Student: What is the target, and where does the binder sit?

Tutor: It is an iron-only hydrogenase system regulator from Bacteroidota, possibly just one domain. An antibody Fv covers a helix and the neighbouring loop and strands. All structures and outcomes here are computed predictions, untested by experiment.

Student: The target sequence is: MKETRIIGLLIRDRIKEAGKLQLTLSKHAHLIKSRLGFHELSENTCSRMGFVILHLSGKPEEWQAFETEISEIGGVEMQKMSFEL

The starting Fv, numbered sequentially along each chain, is: VH: DVQLQESGPSLVKPSQTLSLTCSVTGDSIKGKTWSWIRKFPGNRLEYMGYVKYSGDAEYNPSLKSRISITRDTSKNQYYLDLNSVTTEDTATYYCANYVLDYWGQGTLVTVSA VL: DIVLTQSPATLSVTPGNSVSLSCRASQSVGSELHWYQQKSHESPRLLIKFIDILESGIPSRFSGSGSGTDFTLSINSVETEDFGMYFCQQGFSYPLTFGGGTKLEIK

This is the structural model for those sequences.
């Protein structure tokens, strides 16, 4: 009946990008049903990389507005999934 | 109202670089993301990529070794460079906003010897 | 890449009649299916976004439907200004892709 949206974010440098990303997430907090953030614990060349998974409420147009703002953040890659409920 | 206008050469020789400019009026490109799309003679549309205001860009994988999309914030313009063109790159080239609801008029570029 | 297959390639109609244009995706695109109109010597114009939401300024005779992989653009009582090319476009998976188009022409 209703589509649900899940967004995955890859943050290339989570220390550098944390401020702008957090501001964007706060601006759209009404759309975010749940979020999961994590980073790799093992040593590697990309130790500052972070990952965020977001489950969104709302409507496709609201998702588009949010995703457009995310797309404007440097060093952040986004993938999206949709499921019908 | 936002207006987008493509400009550049209408004829390019094979192996050269195709370079186009998109001029944006009626709105600023600050904080926004802009796209290039092309339409081949057989009515096939291809999304080419976009550039963020930060200068970061994402490209269609089919073009990523040949394409560069950049911007100049002081001129309110963004640009397409497509290297090593062939006759298969003959198309009408459009600039558009990120969500593809504002399009330029399009400019036909012919690649021929 | 997600392939969008439009049918028919050409659709001839007498003004006043209604038509439906088909778009089928090679995999689910969720609600990220949009429809564009392109008339001769013009740029594409967004008609319908997210399957069934009319863009501002688009006549109510246009409507969209479908889900998952099968989508339809319907034009109720076609007018002479409606003739031209129609494209579907998916915004779900990068790179974004377009259908091959349906030409709507006068019968």
């Amino acid at each position: 009946m209703k589509e649900t949206r899940i967004i995955g974010l890859l943050i290339r440098d989570r220390i550098k990008e944390a401020g702008k990303l957090q501001l964007t997430l706060s601006k759209h907090a009404h759309l975010i049903k749940s979020r999961l953030g994590f980073h790799e614990l093992s040593e590697n060349t990309c130790s500052r990389m972070g990952f965020v998974i977001l489950h969104l409420s709302g409507k496709p147009e609201e998702w588009q507005a949010f995703e457009t703002e995310i797309s404007e953040i440097g060093g952040v890659e986004m993938q999206k999934m949709s499921f019908e409920l | 109202d936002v207006q987008l206008q493509e400009s550049g050469p209408s004829l390019v020789k094979p192996s050269q670089t195709l370079s186009l400019t998109c001029s944006v009026t009626g709105d600023s490109i600050k904080g926004k993301t802009w796209s290039w799309i092309r339409k081949f003679p057989g009515n096939r549309l291809e999304y080419m990529g976009y550039v963020k205001y930060s200068g970061d860009a994402e490209y269609n994988p089919s073009l990523k070794s040949r394409i560069s999309i950049t911007r100049d914030t002081s001129k309110n313009q963004y640009y397409l460079d497509l290297n090593s063109v062939t006759t298969e790159d003959t198309a009408t080239y459009y600039c558009a906003n990120y969500v593809l609801d504002y399009w330029g008029q399009g400019t036909l570029v012919t690649v021929s010897a | 890449d997600i392939v969008l297959t439009q049918s028919p390639a050409t659709l001839s109609v007498t003004p006043g009649n209604s038509v439906s244009l088909s778009c089928r995706a090679s995999q689910s695109v969720g609600s990220e299916l949009h429809w564009y109109q392109q008339k001769s010597h013009e740029s594409p114009r967004l008609l319908i976004k997210f399957i069934d939401i009319l863009e501002s300024g688009i006549p109510s005779r246009f409507s969209g439907s479908g889900s998952g992989t099968d989508f339809t653009l319907s034009i109720n009582s076609v007018e002479t200004e409606d003739f031209g090319m129609y494209f579907c476009q998916q915004g779900f998976s990068y790179p974004l892709t377009f259908g091959g188009g349906t030409k709507l022409e006068i019968k």

Light-chain Ser31 hydrogen-bonds to target Glu3, and light-chain Phe50 lies against target Pro60, Glu61 and Gln64. Does changing serine 31 to alanine and phenylalanine 50 to tryptophan help or hurt?

Tutor: It hurts badly in the prediction, leaving no reliable pose. The lost hydroxyl or the larger ring could be responsible.

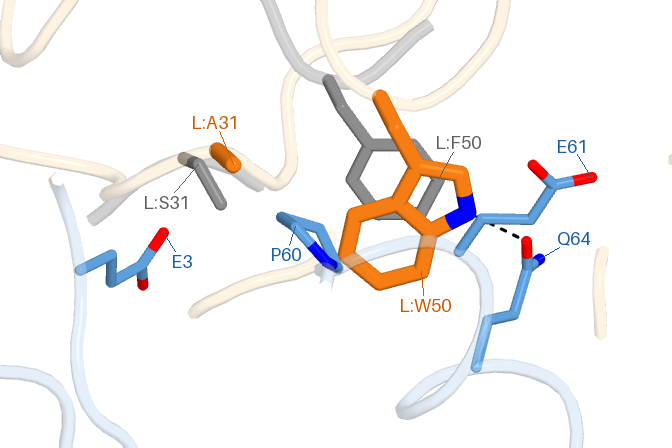
Light-chain serine 31 to alanine and phenylalanine 50 to tryptophan near target Glu3, Pro60, Glu61 and Gln64, with old side chains gray, new ones orange and target residues blue. The close-ups each come from a single predicted structure, whose polar contacts are dashed; the description keeps to bonds found in a majority of the models.

Student: Light-chain Glu32 forms salt bridges with target Arg5 and Lys80, though target Glu67 is close. Tighter or looser binding after glutamate 32 to histidine?

Tutor: Much looser, as modelled, with no dependable placement. A mostly neutral histidine probably cannot satisfy those positive charges.

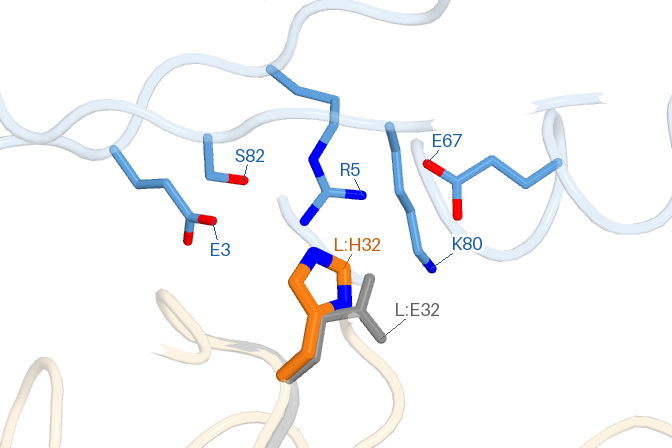
Light-chain glutamate 32 to histidine, overlaid on the parent pose near target Arg5, Glu67 and Lys80.

Student: Heavy-chain Lys52 hydrogen-bonds to the backbone of target Ser71 and Ile73. What does lysine 52 to threonine do to affinity?

Tutor: It lowers predicted affinity sharply, and the pose becomes uncertain. Lysine's amine suits the exposed carbonyls at a helix end, which threonine is probably too short to reach.

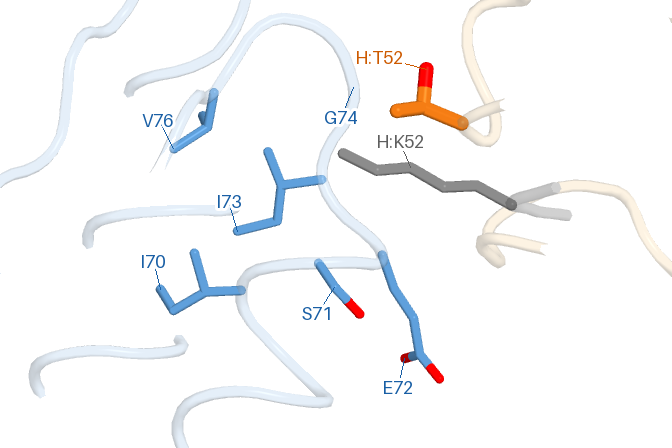
Heavy-chain lysine 52 to threonine near target Ser71, Ile73 and Val76.

Student: Light-chain Ser31 holds target Glu3 through both backbone and side chain. Would a serine 31 to tyrosine mutant outcompete the parent sequence?

Tutor: No, it is predicted to lose heavily, with no settled pose. Tyrosine has a hydroxyl too, but likely carries it too far out.

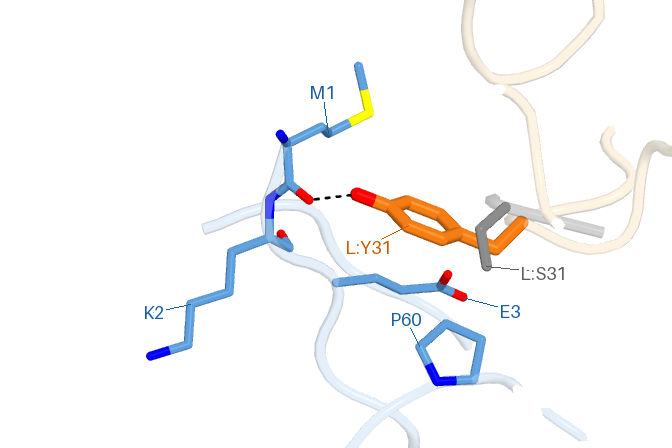
Light-chain serine 31 to tyrosine near target Lys2, Glu3 and Pro60.

Student: Heavy-chain Tyr98 rests on target Thr68 and Ser71. Does tyrosine 98 to tryptophan compromise binding?

Tutor: Yes, predicted binding is weaker, and the placement is unreliable. The broader ring may fit poorly against the helix.

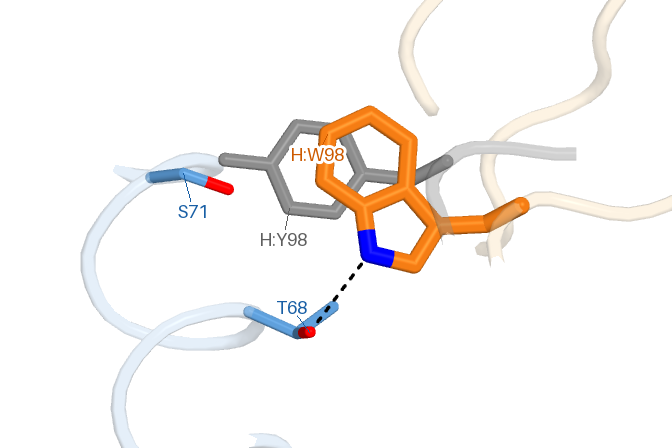
Heavy-chain tyrosine 98 to tryptophan beside target Thr68 and Ser71.

Student: Back at light-chain Glu32, paired with target Arg5 and Lys80, does glutamate 32 to aspartate help or hurt?

Tutor: It is predicted to help, and this becomes the parent sequence. The salt bridges persist, while heavy-chain Thr33 and Tyr53 meet target Glu72 and some heavy-chain bonds to the target loop drop away. The shorter acid may let the Fv settle differently while keeping its charge.

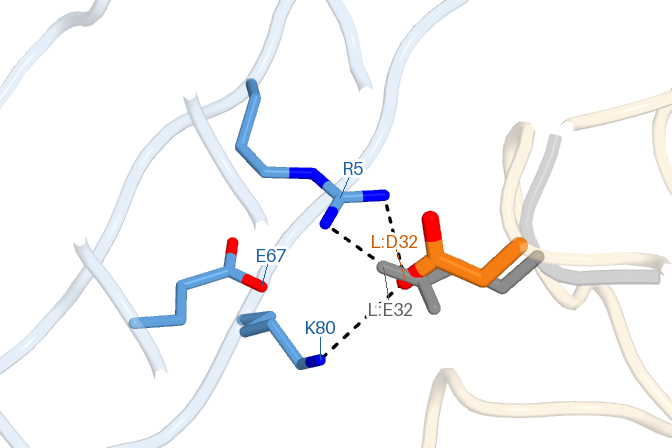
Light-chain glutamate 32 to aspartate among target Arg5, Glu67 and Lys80.

Student: Light-chain Gly30 only grazes target Glu3 and Ser82. Tighter or looser after glycine 30 to threonine?

Tutor: Far looser in the prediction, without a trustworthy pose. A branched side chain may crowd the site or distort the binder's loop.

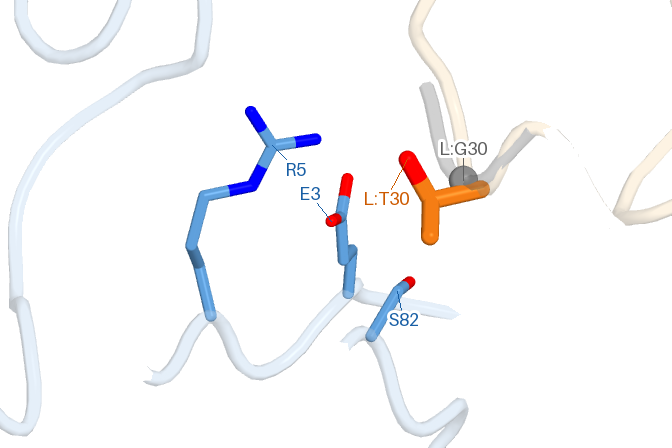
Light-chain glycine 30 to threonine, overlaid on the parent pose near target Glu3, Arg5 and Ser82.

Student: Light-chain Tyr94 has no lasting contact with the target. What does tyrosine 94 to histidine do to affinity?

Tutor: It raises predicted affinity and is carried forward. Histidine makes no steady contact either, but heavy-chain Thr33 and Lys52 trade contacts with target Glu72 for backbone hydrogen bonds, Thr33 to Ser71 and Lys52 to Ile73 and Val76. The effect seems indirect.

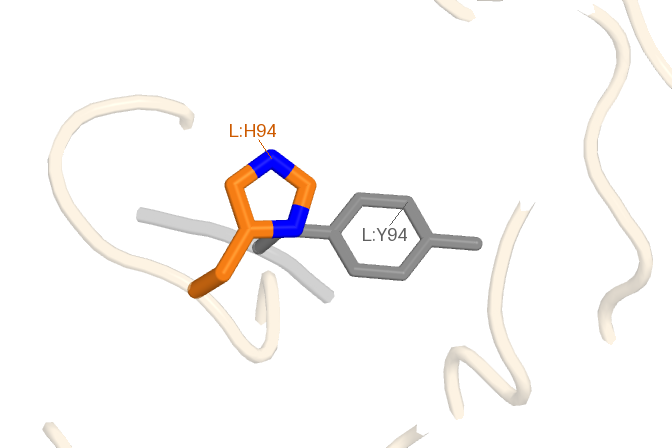
Light-chain tyrosine 94 to histidine, with no target residue near enough to draw.

Student: Light-chain Asp32 pairs with target Arg5 and Lys80, and light-chain Gly91 bonds to Lys80 through its backbone. Would aspartate 32 to leucine with glycine 91 to arginine outcompete the parent sequence?

Tutor: No, it is expected to lose by a wide margin, and no convincing pose emerges. Removing an acid and adding a base both seem ill suited to this positive patch, though their effects cannot be separated.

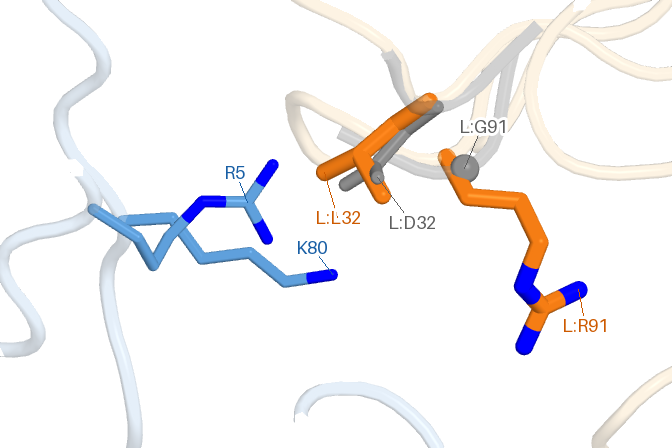
Light-chain aspartate 32 to leucine and glycine 91 to arginine, overlaid on the parent pose near target Arg5 and Lys80.

Student: Heavy-chain Lys32 brushes target Glu72, and heavy-chain Asp56 hydrogen-bonds to the backbone of target Gly75. Does lysine 32 to serine with aspartate 56 to glycine compromise binding?

Tutor: Yes, according to the prediction. Neither new residue keeps steady contact, and the pose shifts: heavy-chain Lys52 and Tyr53 engage target Glu72, while backbone bonds to target Ser71 and Ile73 are lost. Either mutation might loosen the hold on the loop.

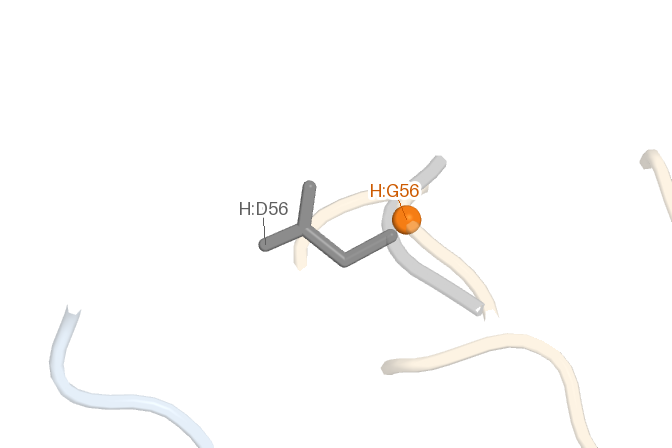
Heavy-chain aspartate 56 to glycine, with the parent overlaid on the new pose and no target residue near enough to draw.

Student: Light-chain Gly91 bonds to target Lys80. Does glycine 91 to serine help or hurt?

Tutor: Neither, as modelled, so the parent sequence stays. The bond survives, presumably because it needs only the binder's backbone.

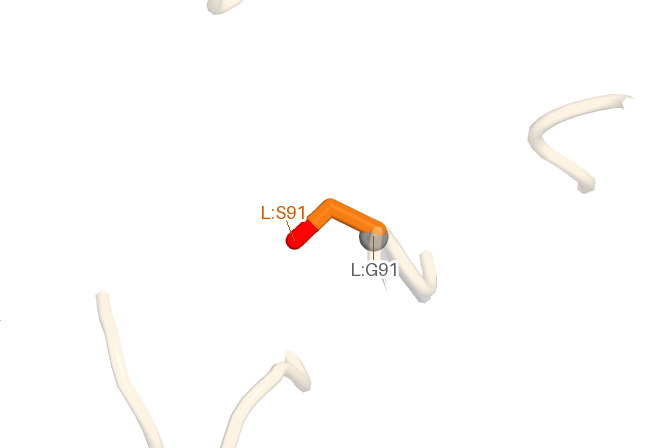
Light-chain glycine 91 to serine, with no target residue near enough to draw.

Student: Heavy-chain Val99 touches target Gln64, and light-chain Phe92 spreads over target Arg5, Lys80, Met81 and Ser82. Tighter or looser after valine 99 to asparagine and phenylalanine 92 to leucine?

Tutor: Tighter, by prediction, and both mutations enter the parent sequence. Asn99 still touches Gln64 and adds a hydrogen bond to target Thr68, while Leu92 contacts only Lys80. An amide plausibly suits that polar helix face, but neither mutation can take sole credit.

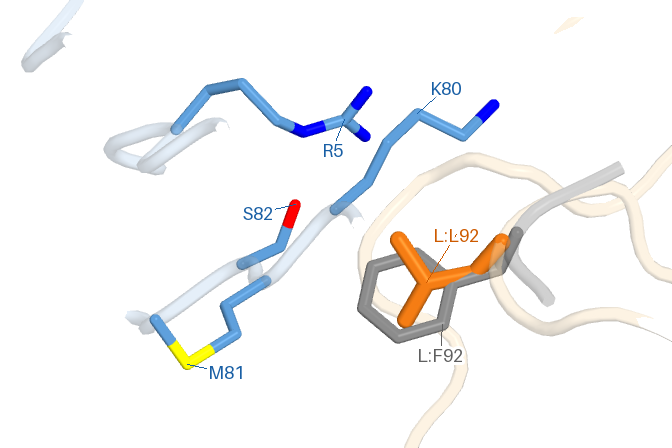
Light-chain phenylalanine 92 to leucine beside target Arg5, Lys80, Met81 and Ser82.

Student: Light-chain Gly91 still has its backbone bond to target Lys80. What does glycine 91 to threonine do to affinity?

Tutor: Nothing meaningful; predicted affinity holds steady, and glycine stays. The bond remains, so a small side chain apparently fits here.

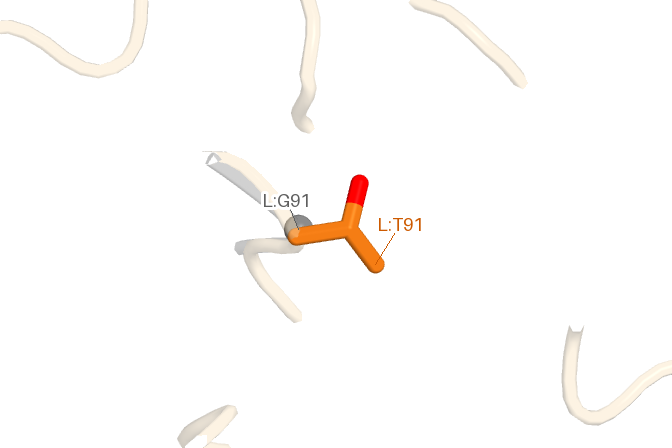
Light-chain glycine 91 to threonine, with no target residue near enough to draw.

Student: Heavy-chain Glu58 sits near the like-charged target Glu77, and light-chain Asp52 has no regular contact. Would glutamate 58 to lysine with aspartate 52 to lysine outcompete the parent sequence?

Tutor: Plausibly not; the predictions look evenly matched, and neither is kept. Lys58 merely skims target Met78 and Gln79, forming no salt bridge, and light-chain Lys52 stays clear. Both positions seem peripheral.

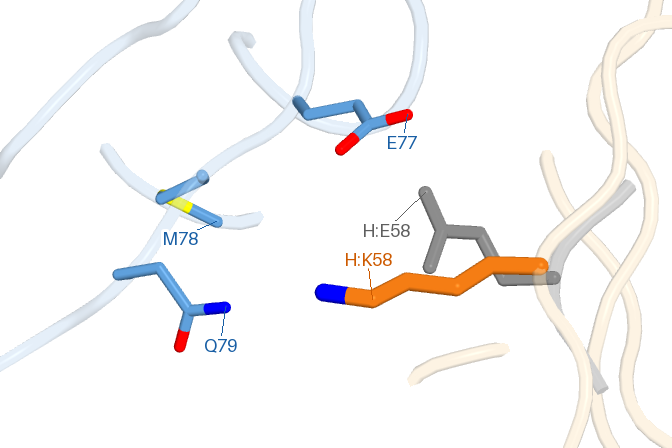
Heavy-chain glutamate 58 to lysine near target Glu77, Met78 and Gln79.

Student: Heavy-chain Ser54 lightly touches target Gly74. Does serine 54 to arginine compromise binding?

Tutor: Yes, modelled binding weakens. Arginine gains a salt bridge to target Glu17 but presses against the positive target Lys16, and heavy-chain Lys52 loses its bond to the target Ser71 backbone. Those costs may outweigh the new pairing.

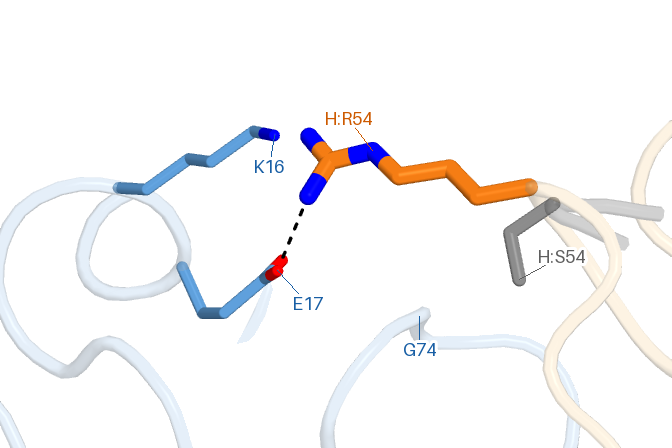
Heavy-chain serine 54 to arginine near target Lys16, Glu17 and Gly74.

Student: Heavy-chain Asn99 contacts target Gln64 and Thr68, and light-chain Leu92 leans on target Lys80. Does asparagine 99 to isoleucine with leucine 92 to valine help or hurt?

Tutor: It hurts greatly in the prediction. The contacts with Gln64 and Lys80 remain, but the Thr68 hydrogen bond disappears. That suggests the amide matters, although the shorter valine may share the blame.

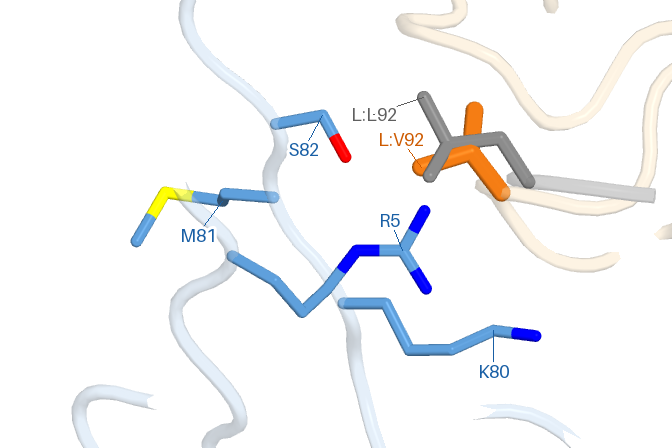
Light-chain leucine 92 to valine near target Arg5, Lys80, Met81 and Ser82.

Student: Heavy-chain Glu58 still neighbours target Glu77, and light-chain Ile53 lies against target Glu61. Tighter or looser after glutamate 58 to leucine and isoleucine 53 to lysine?

Tutor: Neither, really, as computed, so the parent sequence stands. Leu58 makes no steady contact, and Lys53 touches Glu61 without a salt bridge. Again, removing the like charge brings no evident gain.

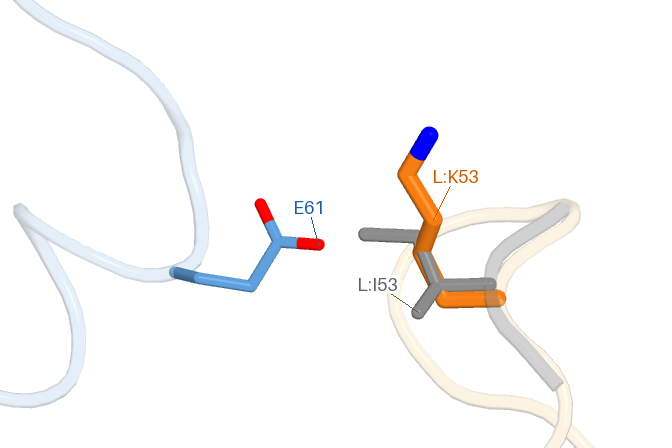
Light-chain isoleucine 53 to lysine beside target Glu61.

Student: Light-chain Gly30 skirts target Glu3 and Ser82, and light-chain Ser31 hydrogen-bonds to Glu3. What do glycine 30 to asparagine and serine 31 to asparagine do to affinity?

Tutor: They lower predicted affinity steeply and leave the pose unresolved. As with earlier replacements here, the loop's fit against Glu3 is probably disturbed, by either mutation or both.

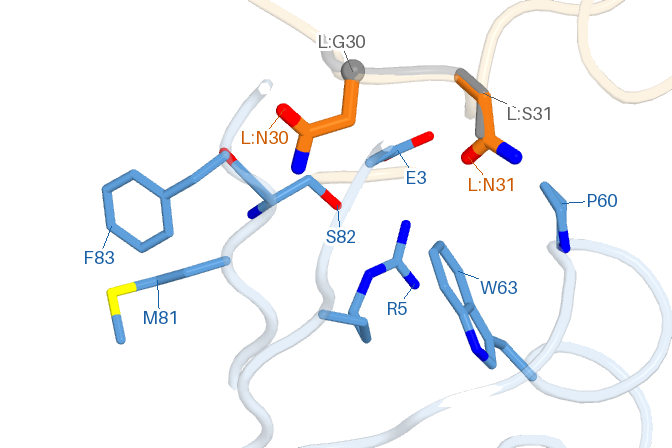
Light-chain glycine 30 and serine 31 to asparagine, overlaid on the parent pose near target Glu3, Arg5 and Ser82.

Student: Which design comes out best overall?

Tutor: The one with light-chain Asp32, Leu92 and His94 and heavy-chain Asn99. It is predicted to bind far better than the start, with a confidently modelled interface.

Its sequence is: VH: DVQLQESGPSLVKPSQTLSLTCSVTGDSIKGKTWSWIRKFPGNRLEYMGYVKYSGDAEYNPSLKSRISITRDTSKNQYYLDLNSVTTEDTATYYCANYNLDYWGQGTLVTVSA VL: DIVLTQSPATLSVTPGNSVSLSCRASQSVGSDLHWYQQKSHESPRLLIKFIDILESGIPSRFSGSGSGTDFTLSINSVETEDFGMYFCQQGLSHPLTFGGGTKLEIK

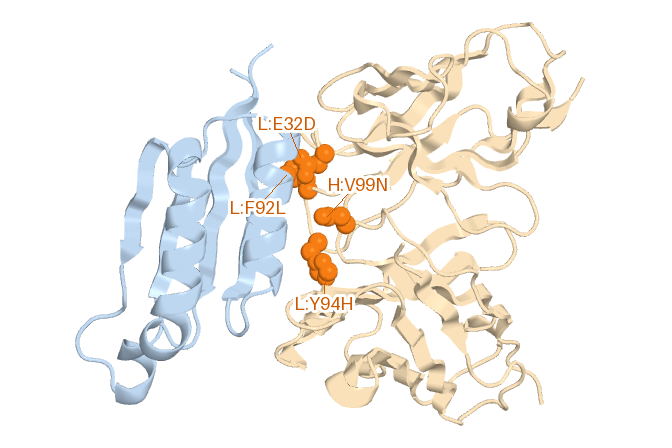
The final complex, with the target pale blue, the binder pale orange and side chains that differ from the start as orange spheres.

Student: So what does this target want from a binder?

Tutor: At the strands, the predictions favor a short acid at light-chain 32 facing target Arg5, with light-chain Gly30 and Ser31 preserved beside target Glu3. Light-chain 91 bonds to target Lys80 through its backbone and accepts glycine, serine or threonine.

Along the helix, they favor heavy-chain Tyr98 and, as a pair, heavy-chain Asn99 bonding to target Thr68 with light-chain Leu92 over on target Lys80. Light-chain Phe50 and Lys49 meet the helix's start, the latter salt-bridging target Glu61. At its far end, heavy-chain Lys52 needs its reach to the target backbone, supported by heavy-chain Thr33 and Asp56. Light-chain His94 seems to help indirectly.

They disfavor losing the acid at light-chain 32, enlarging light-chain 30 or 31, and placing tryptophan at heavy-chain 98 or arginine at heavy-chain 54. Changing the charge at heavy-chain 58 shows no predicted benefit in the combinations tried.